The target is a bacterial DUF1653 domain-containing protein.

Target sequence: MAQQEIKPGKKYRHFKGNEYLVLHIAKHSETMEDLVVYQALYGEGGIWVRPLSMFTEKVEINGQLISRFEECL

Starting nanobody binder, numbered sequentially along its chain: EVQLVESGGGVVQPGGSLRLSCAASGFTVSNVAMYWYRQAAGIERELIASIGVSGFRFYADSVKGRFTISRDNSENTMYLQMNSLRAEDTGLYYCVKVDPNRPDSDDPNENDHWGQGTLVTVSS

In silico complex, binder last:
């Protein structure tokens, strides 16, 4: 099963190494796009929003496809 | 003021080892994500390794199993241990401090701090 199912309450790691707590999956009120609401587990703990499609996307780094975010554990 | 000073580069034969150091000032190395990038002549910079605040490490497939990123809070220094070096590892190696007030992005941010680089040459 692909890593497309994002679970609020779980930690996710960006491939560059920082970790985030997913707080919610929300809907954009006008476009109905799903949005991941996530909080940095570093720095001042900023809360960020990113489209679910981008959160779950694989990205090309140095010619290789890798997951932008992976669940911790 | 944030400063990053890379050292440990040099000339080495294929199969050899080097340890790069990135001495930091103006921040604590364990409080931010830090990266190693390298740039060979005529090639875009490539992400080689990173270490997140939690200590999670990422490695590019081209170096996985050969390179180890680490940090030492008592010396406020990040390291890159490079083993089994190959000619294609030749390049200018930069340490990078990530802006802790931004989420991680795929590419370097303009507010990230970069060292001057240390040159690694692997030649027979």
């Amino acid at each position: 099963m692909a890593q497309q199912e994002i679970k609020p309450g779980k930690k996710y790691r960006h491939f560059k190494g920082n970790e985030y707590l997913v707080l919610h999956i929300a809907k954009h009120s006008e476009t109905m796009e799903d949005l991941v609401v996530y909080q940095a587990l570093y720095g001042e703990g900023g809360i960020w929003v990113r489209p679910l499609s981008m959160f779950t996307e694989k990205v090309e780094i140095n010619g290789q496809l890798i997951s932008r975010f992976e669940e911790c554990l | 003021e944030v400063q990053l000073v890379e050292s440990g580069g040099g000339v080495v034969q294929p199969g050899g080892s080097l340890r790069l150091s990135c001495a930091a000032s103006g921040f604590t190395v364990s409080n931010v994500a830090m990266y190693w990038y390298r740039q060979a002549a005529g090639i875009e910079r490539e992400l080689i390794a990173s270490i997140g605040v939690s200590g999670f490490r990422f490695y590019a497939d081209s170096v996985k199993g050969r390179f180890t990123i680490s940090r030492d809070n008592s010396e406020n220094t990040m390291y890159l241990q490079m083993n089994s070096l190959r000619a294609e590892d030749t390049g200018l190696y930069y340490c990078v401090k990530v802006d802790p007030n931004r989420p991680d992005s795929d590419d370097p941010n303009e507010n990230d701090h970069w060292g001057q680089g240390t040159l690694v040459t692997v030649s027979s």

Every structure and outcome here is a computed prediction, with no experiment to confirm it.

Problem: The binder's F56, in CDR2, rests against target R13. Could F to Y at position 56 cost the binder some grip?

Solution: No, the predicted grip stays about the same. Tyrosine also meets R13, so its hydroxyl seems to add little. The starting design remains the current lead.

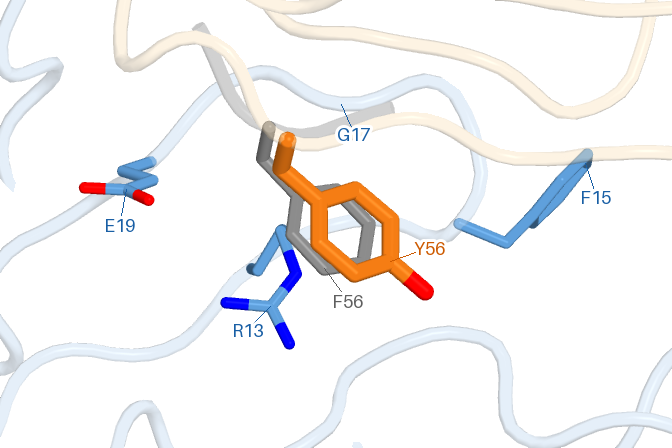
F to Y at position 56, old side chain gray and new orange, with target R13, F15, G17 and E19 in blue. Only one of the repeated predictions is pictured each time, with dashes for its possible hydrogen bonds; only those that persist from model to model count as bonds in the text.

Problem: In CDR1, A33 grazes target N18; in CDR2, S54 hydrogen-bonds to target E19. In what direction, if any, would A to L at position 33 plus S to A at position 54 move binding?

Solution: Upward, in the prediction, and this mutant becomes the current lead. L33 packs against target K16 and N18, while A54 only brushes E19. Binder D106 gains contacts with target H14, F15 and V59. Added packing may outweigh the lost hydrogen bond, though the two substitutions arrive together.

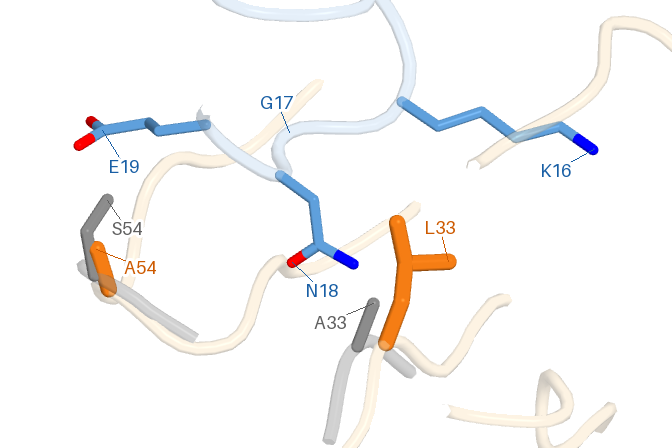
A to L at position 33 and S to A at position 54, with target K16, N18 and E19.

Problem: In CDR2, V53 touches target Y42 and makes a backbone hydrogen bond to target N18, while F58 lies against target F15 and I66. What is the expected outcome of V to Q at position 53 plus F to Y at position 58?

Solution: Probably greatly diminished binding. The binder cannot be placed reliably, leaving no contacts to interpret. Both substitutions add polarity at hydrophobic contacts, and either could be responsible.

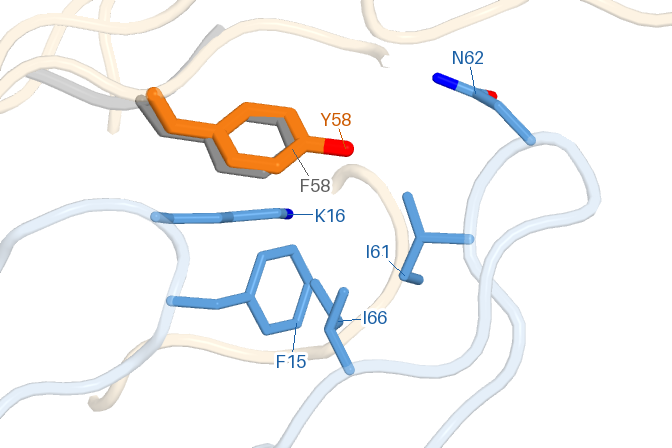
F to Y at position 58, with target F15 and I66.

Problem: Binder L33 contacts target K16 and N18. Is L to S at position 33 a help, a hindrance, or neither?

Solution: A hindrance to predicted binding. Serine hydrogen-bonds to N18 but gives up K16, suggesting that nonpolar bulk is worth more here than a polar bond.

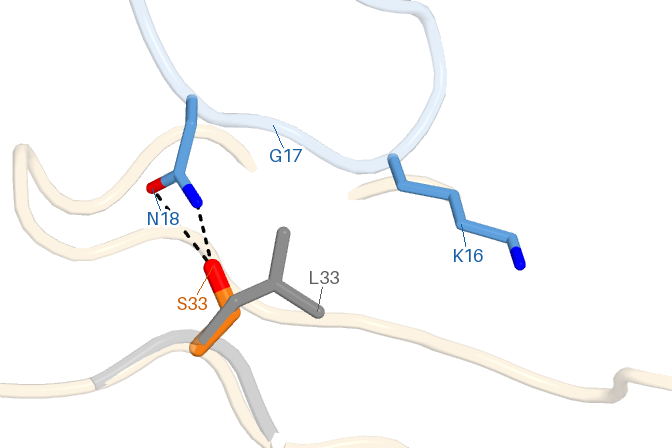
L to S at position 33, with target K16 and N18.

Problem: In the current lead, F56 covers target R13 and G17. Does F to A at position 56 reduce binding?

Solution: Yes, predicted binding falls. Alanine keeps both neighbours, but a methyl group presumably buries less surface than a ring.

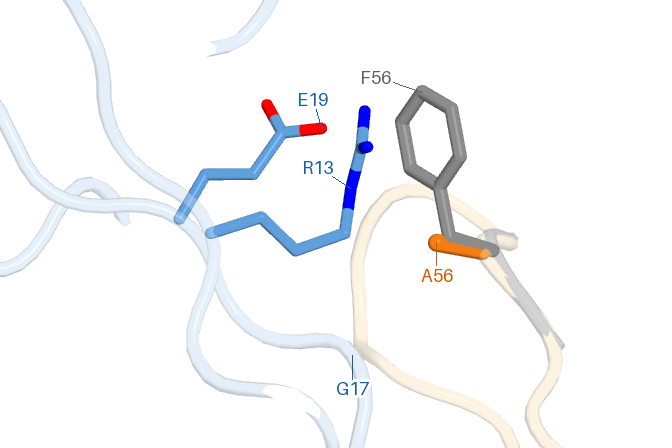
F to A at position 56, with target R13 and G17.

Problem: D107, in CDR3, now hardly reaches target K16. Could D to Y at position 107 loosen the binder's grip?

Solution: No, the modelled grip tightens, making this mutant the current lead. Tyrosine hydrogen-bonds to the backbone of target E60 and leans on target I61. Its longer reach apparently more than offsets hydrogen bonds lost by binder D104 and D106.

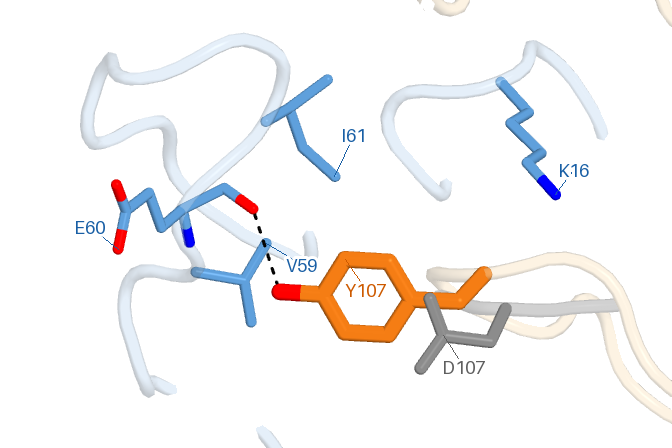
D to Y at position 107, with target K16, E60 and I61.

Problem: The binder's F56 ring still lies on target R13 and G17. Which way, if any, would F to D at position 56 move binding?

Solution: Downward, as computed. Aspartate forms a salt bridge with R13 but sits near the negative target E19. Repulsion and the missing ring probably outweigh the new attraction.

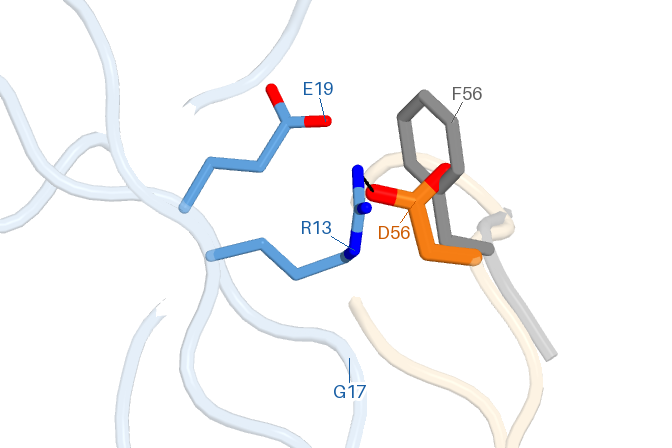
F to D at position 56, with target R13, G17 and E19.

Problem: Binder F56 meets target R13 and G17, and binder F58 meets target F15 and I66. What is expected of F to Y at position 56 plus F to L at position 58?

Solution: Much weaker binding is predicted. Y56 keeps only R13, and L58 keeps F15 but trades I66 for target K16. Binder L47 and S50 stop packing against K16. Since Y56 alone is tolerated in the starting design, losing the ring at 58 is the likelier cause.

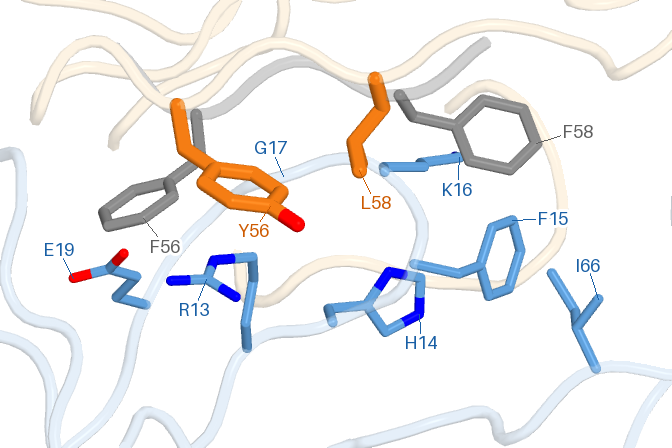
F to Y at position 56 and F to L at position 58, with target R13, F15, K16 and I66.

Problem: In CDR3, D104 touches target H14 and N18, hydrogen-bonds to N18, and bonds through its backbone to target Y20 and Y42. What is the verdict on D to I at position 104: help, hindrance, or neither?

Solution: A predicted hindrance. Isoleucine packs against target H14, K16 and Y20 but loses the bonds to N18 and Y42. Its branching next to the backbone may suit this loop poorly.

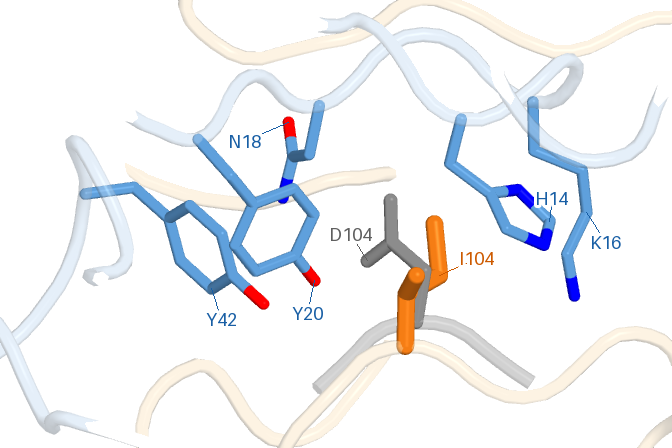
D to I at position 104, with target H14, N18, Y20 and Y42.

Problem: Binder F56 contacts target R13 and G17, while the backbone of S105, in CDR3, hydrogen-bonds to target K16. Does F to L at position 56 plus S to I at position 105 reduce binding?

Solution: Yes, predicted binding drops sharply. No trustworthy arrangement of the complex emerges, so contacts offer no explanation and neither substitution can be singled out.

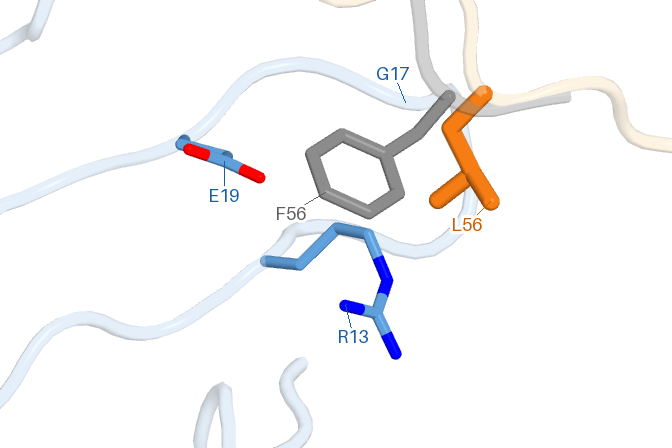
F to L at position 56, with target R13 and G17.

Problem: V98, in CDR3, has no consistent contact with the target. Could V to A at position 98 cost some grip?

Solution: No, the predicted grip tightens, and this mutant becomes the current lead. Alanine makes no lasting contact either, and binder L33 loses its packing against target N18. The contacts do not explain the gain; an effect on loop shape is possible.

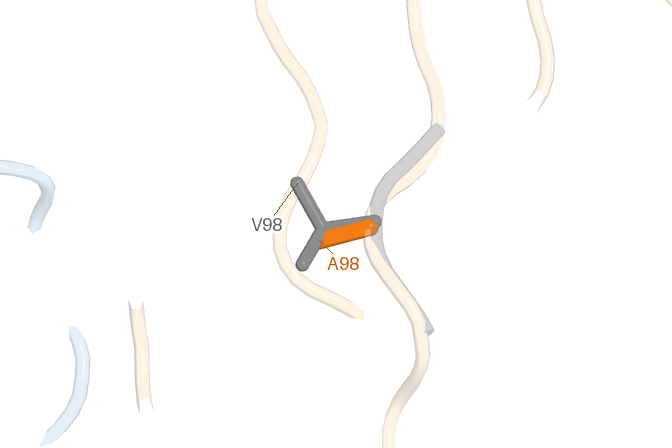
V to A at position 98, with no target residue close enough to draw.

Problem: In CDR3, D106 hydrogen-bonds to target H14, packs against target F15, V59 and R68, and forms a salt bridge with R68. In what direction, if any, would D to E at position 106 move binding?

Solution: Downward, by prediction. Glutamate keeps the salt bridge but loses the H14 bond, and binder Y107 slips off target I61. The site appears to need aspartate's length as well as its charge.

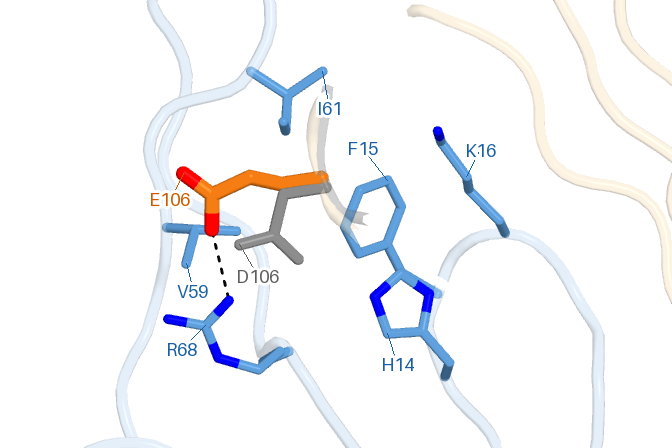
D to E at position 106, with target H14, F15, V59 and R68.

Problem: Binder D104 still engages target H14, N18, Y20 and Y42. What is the expected outcome of D to L at position 104?

Solution: Probably unchanged binding, so the current lead stands. Leucine packs against target H14, K16 and N18 and, unlike isoleucine, keeps both backbone bonds to Y20 and Y42. Shape seems to matter more here than charge.

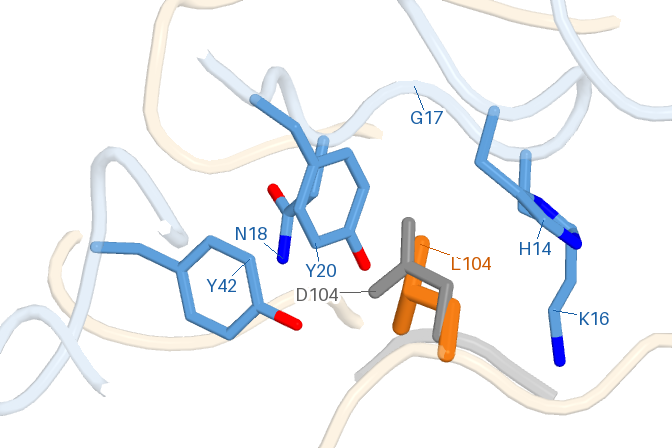
D to L at position 104, with target H14, N18, Y20 and Y42.

Problem: Binder L33 rests on target K16. Would L to T at position 33 help, hinder, or do neither?

Solution: It greatly hinders predicted binding. Like serine, threonine hydrogen-bonds to target N18 and abandons K16, and binder D104 also loses its backbone bond to target Y42. Leucine probably suits the lysine's hydrocarbon stem better than short polar residues do.

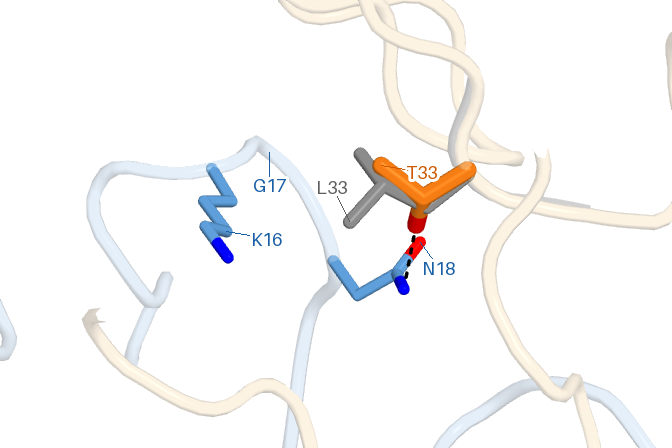
L to T at position 33, with target K16 and N18.

Problem: Binder S105 hydrogen-bonds to target K16 through its own backbone. Does S to T at position 105 reduce binding?

Solution: No, predicted binding holds, and the current lead is kept. Threonine makes the same backbone bond, which likely explains the tolerance.

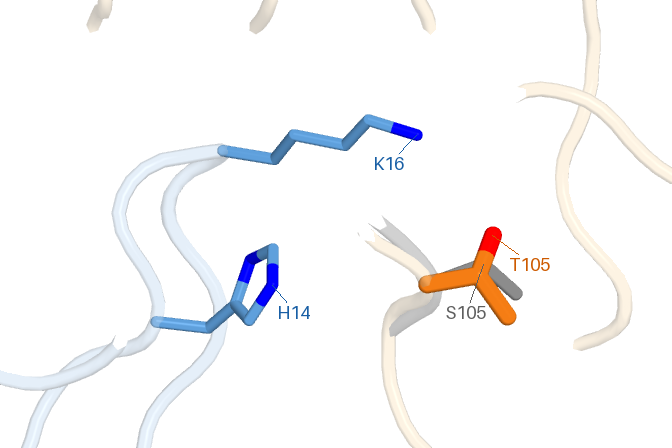
S to T at position 105, with target H14 and K16.

Problem: S50, in CDR2, touches target K16 and hydrogen-bonds to its backbone. Could S to N at position 50 weaken the grip?

Solution: Yes, the modelled grip loosens greatly. Asparagine still touches K16 but loses the bond, and binder L47 loses its K16 contact. The spot seems sized for a small hydroxyl side chain.

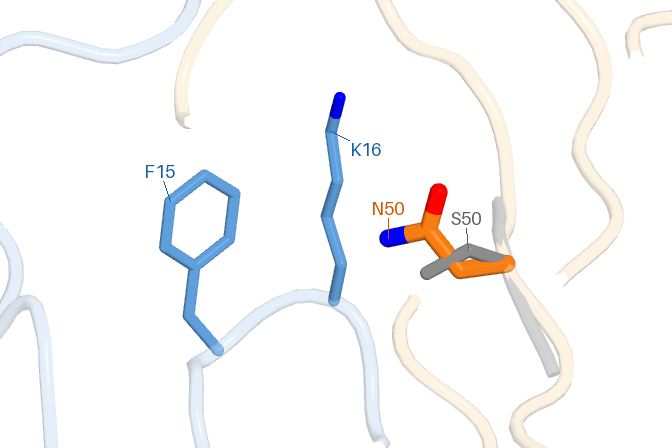
S to N at position 50, with target F15 and K16.

Problem: The backbone of R102, in CDR3, hydrogen-bonds to target Y42. Which way, if any, would R to L at position 102 move binding?

Solution: Neither way; predicted binding stays about level, and the current lead stands. Leucine preserves the backbone bond, suggesting that arginine's charge contributes little.

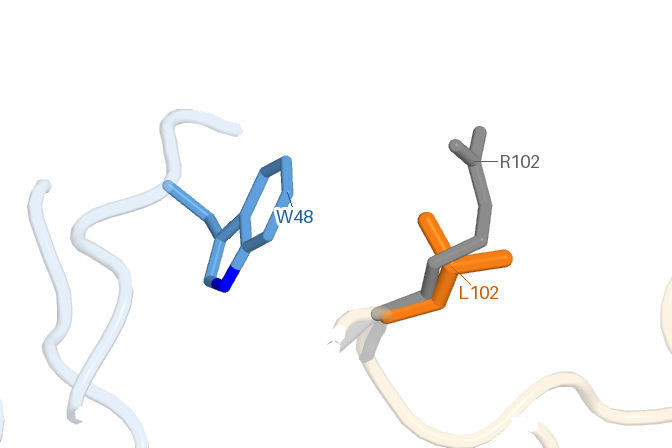
R to L at position 102, with target W48.

The best design overall carries L33, A54, A98 and Y107, and is predicted to bind far better than the start.

Final sequence: EVQLVESGGGVVQPGGSLRLSCAASGFTVSNVLMYWYRQAAGIERELIASIGVAGFRFYADSVKGRFTISRDNSENTMYLQMNSLRAEDTGLYYCVKADPNRPDSDYPNENDHWGQGTLVTVSS

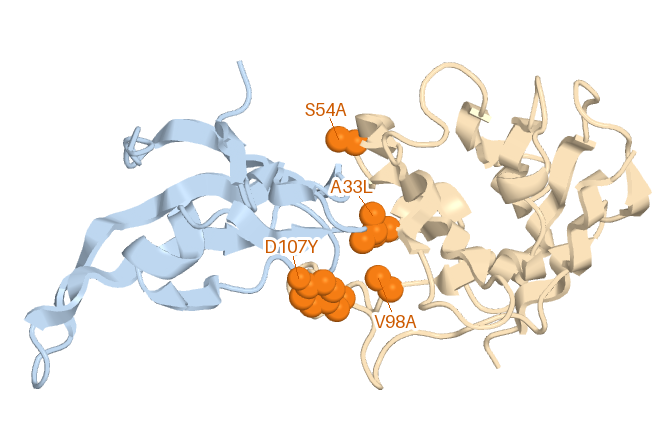
The final complex, target pale blue and binder pale orange, with side chains that differ from the start as orange spheres.

The predictions favor a binder that surrounds target K16 with leucine at 33, serine at 50 and framework L47. They favor an aromatic ring at 56 against target R13, phenylalanine at 58 against target F15 and I66, aspartate at 106 between target H14 and R68, and tyrosine at 107 reaching target E60 and I61. Away from direct contact, alanine is preferred to valine at 98.

Binder positions 102, 104 and 105 tolerate the single substitutions that preserve their backbone hydrogen bonds. The predictions argue against short polar residues at 33, asparagine at 50, alanine or aspartate at 56, isoleucine at 104 and glutamate at 106. At 33 and 56, a new polar bond does not appear to repay lost packing.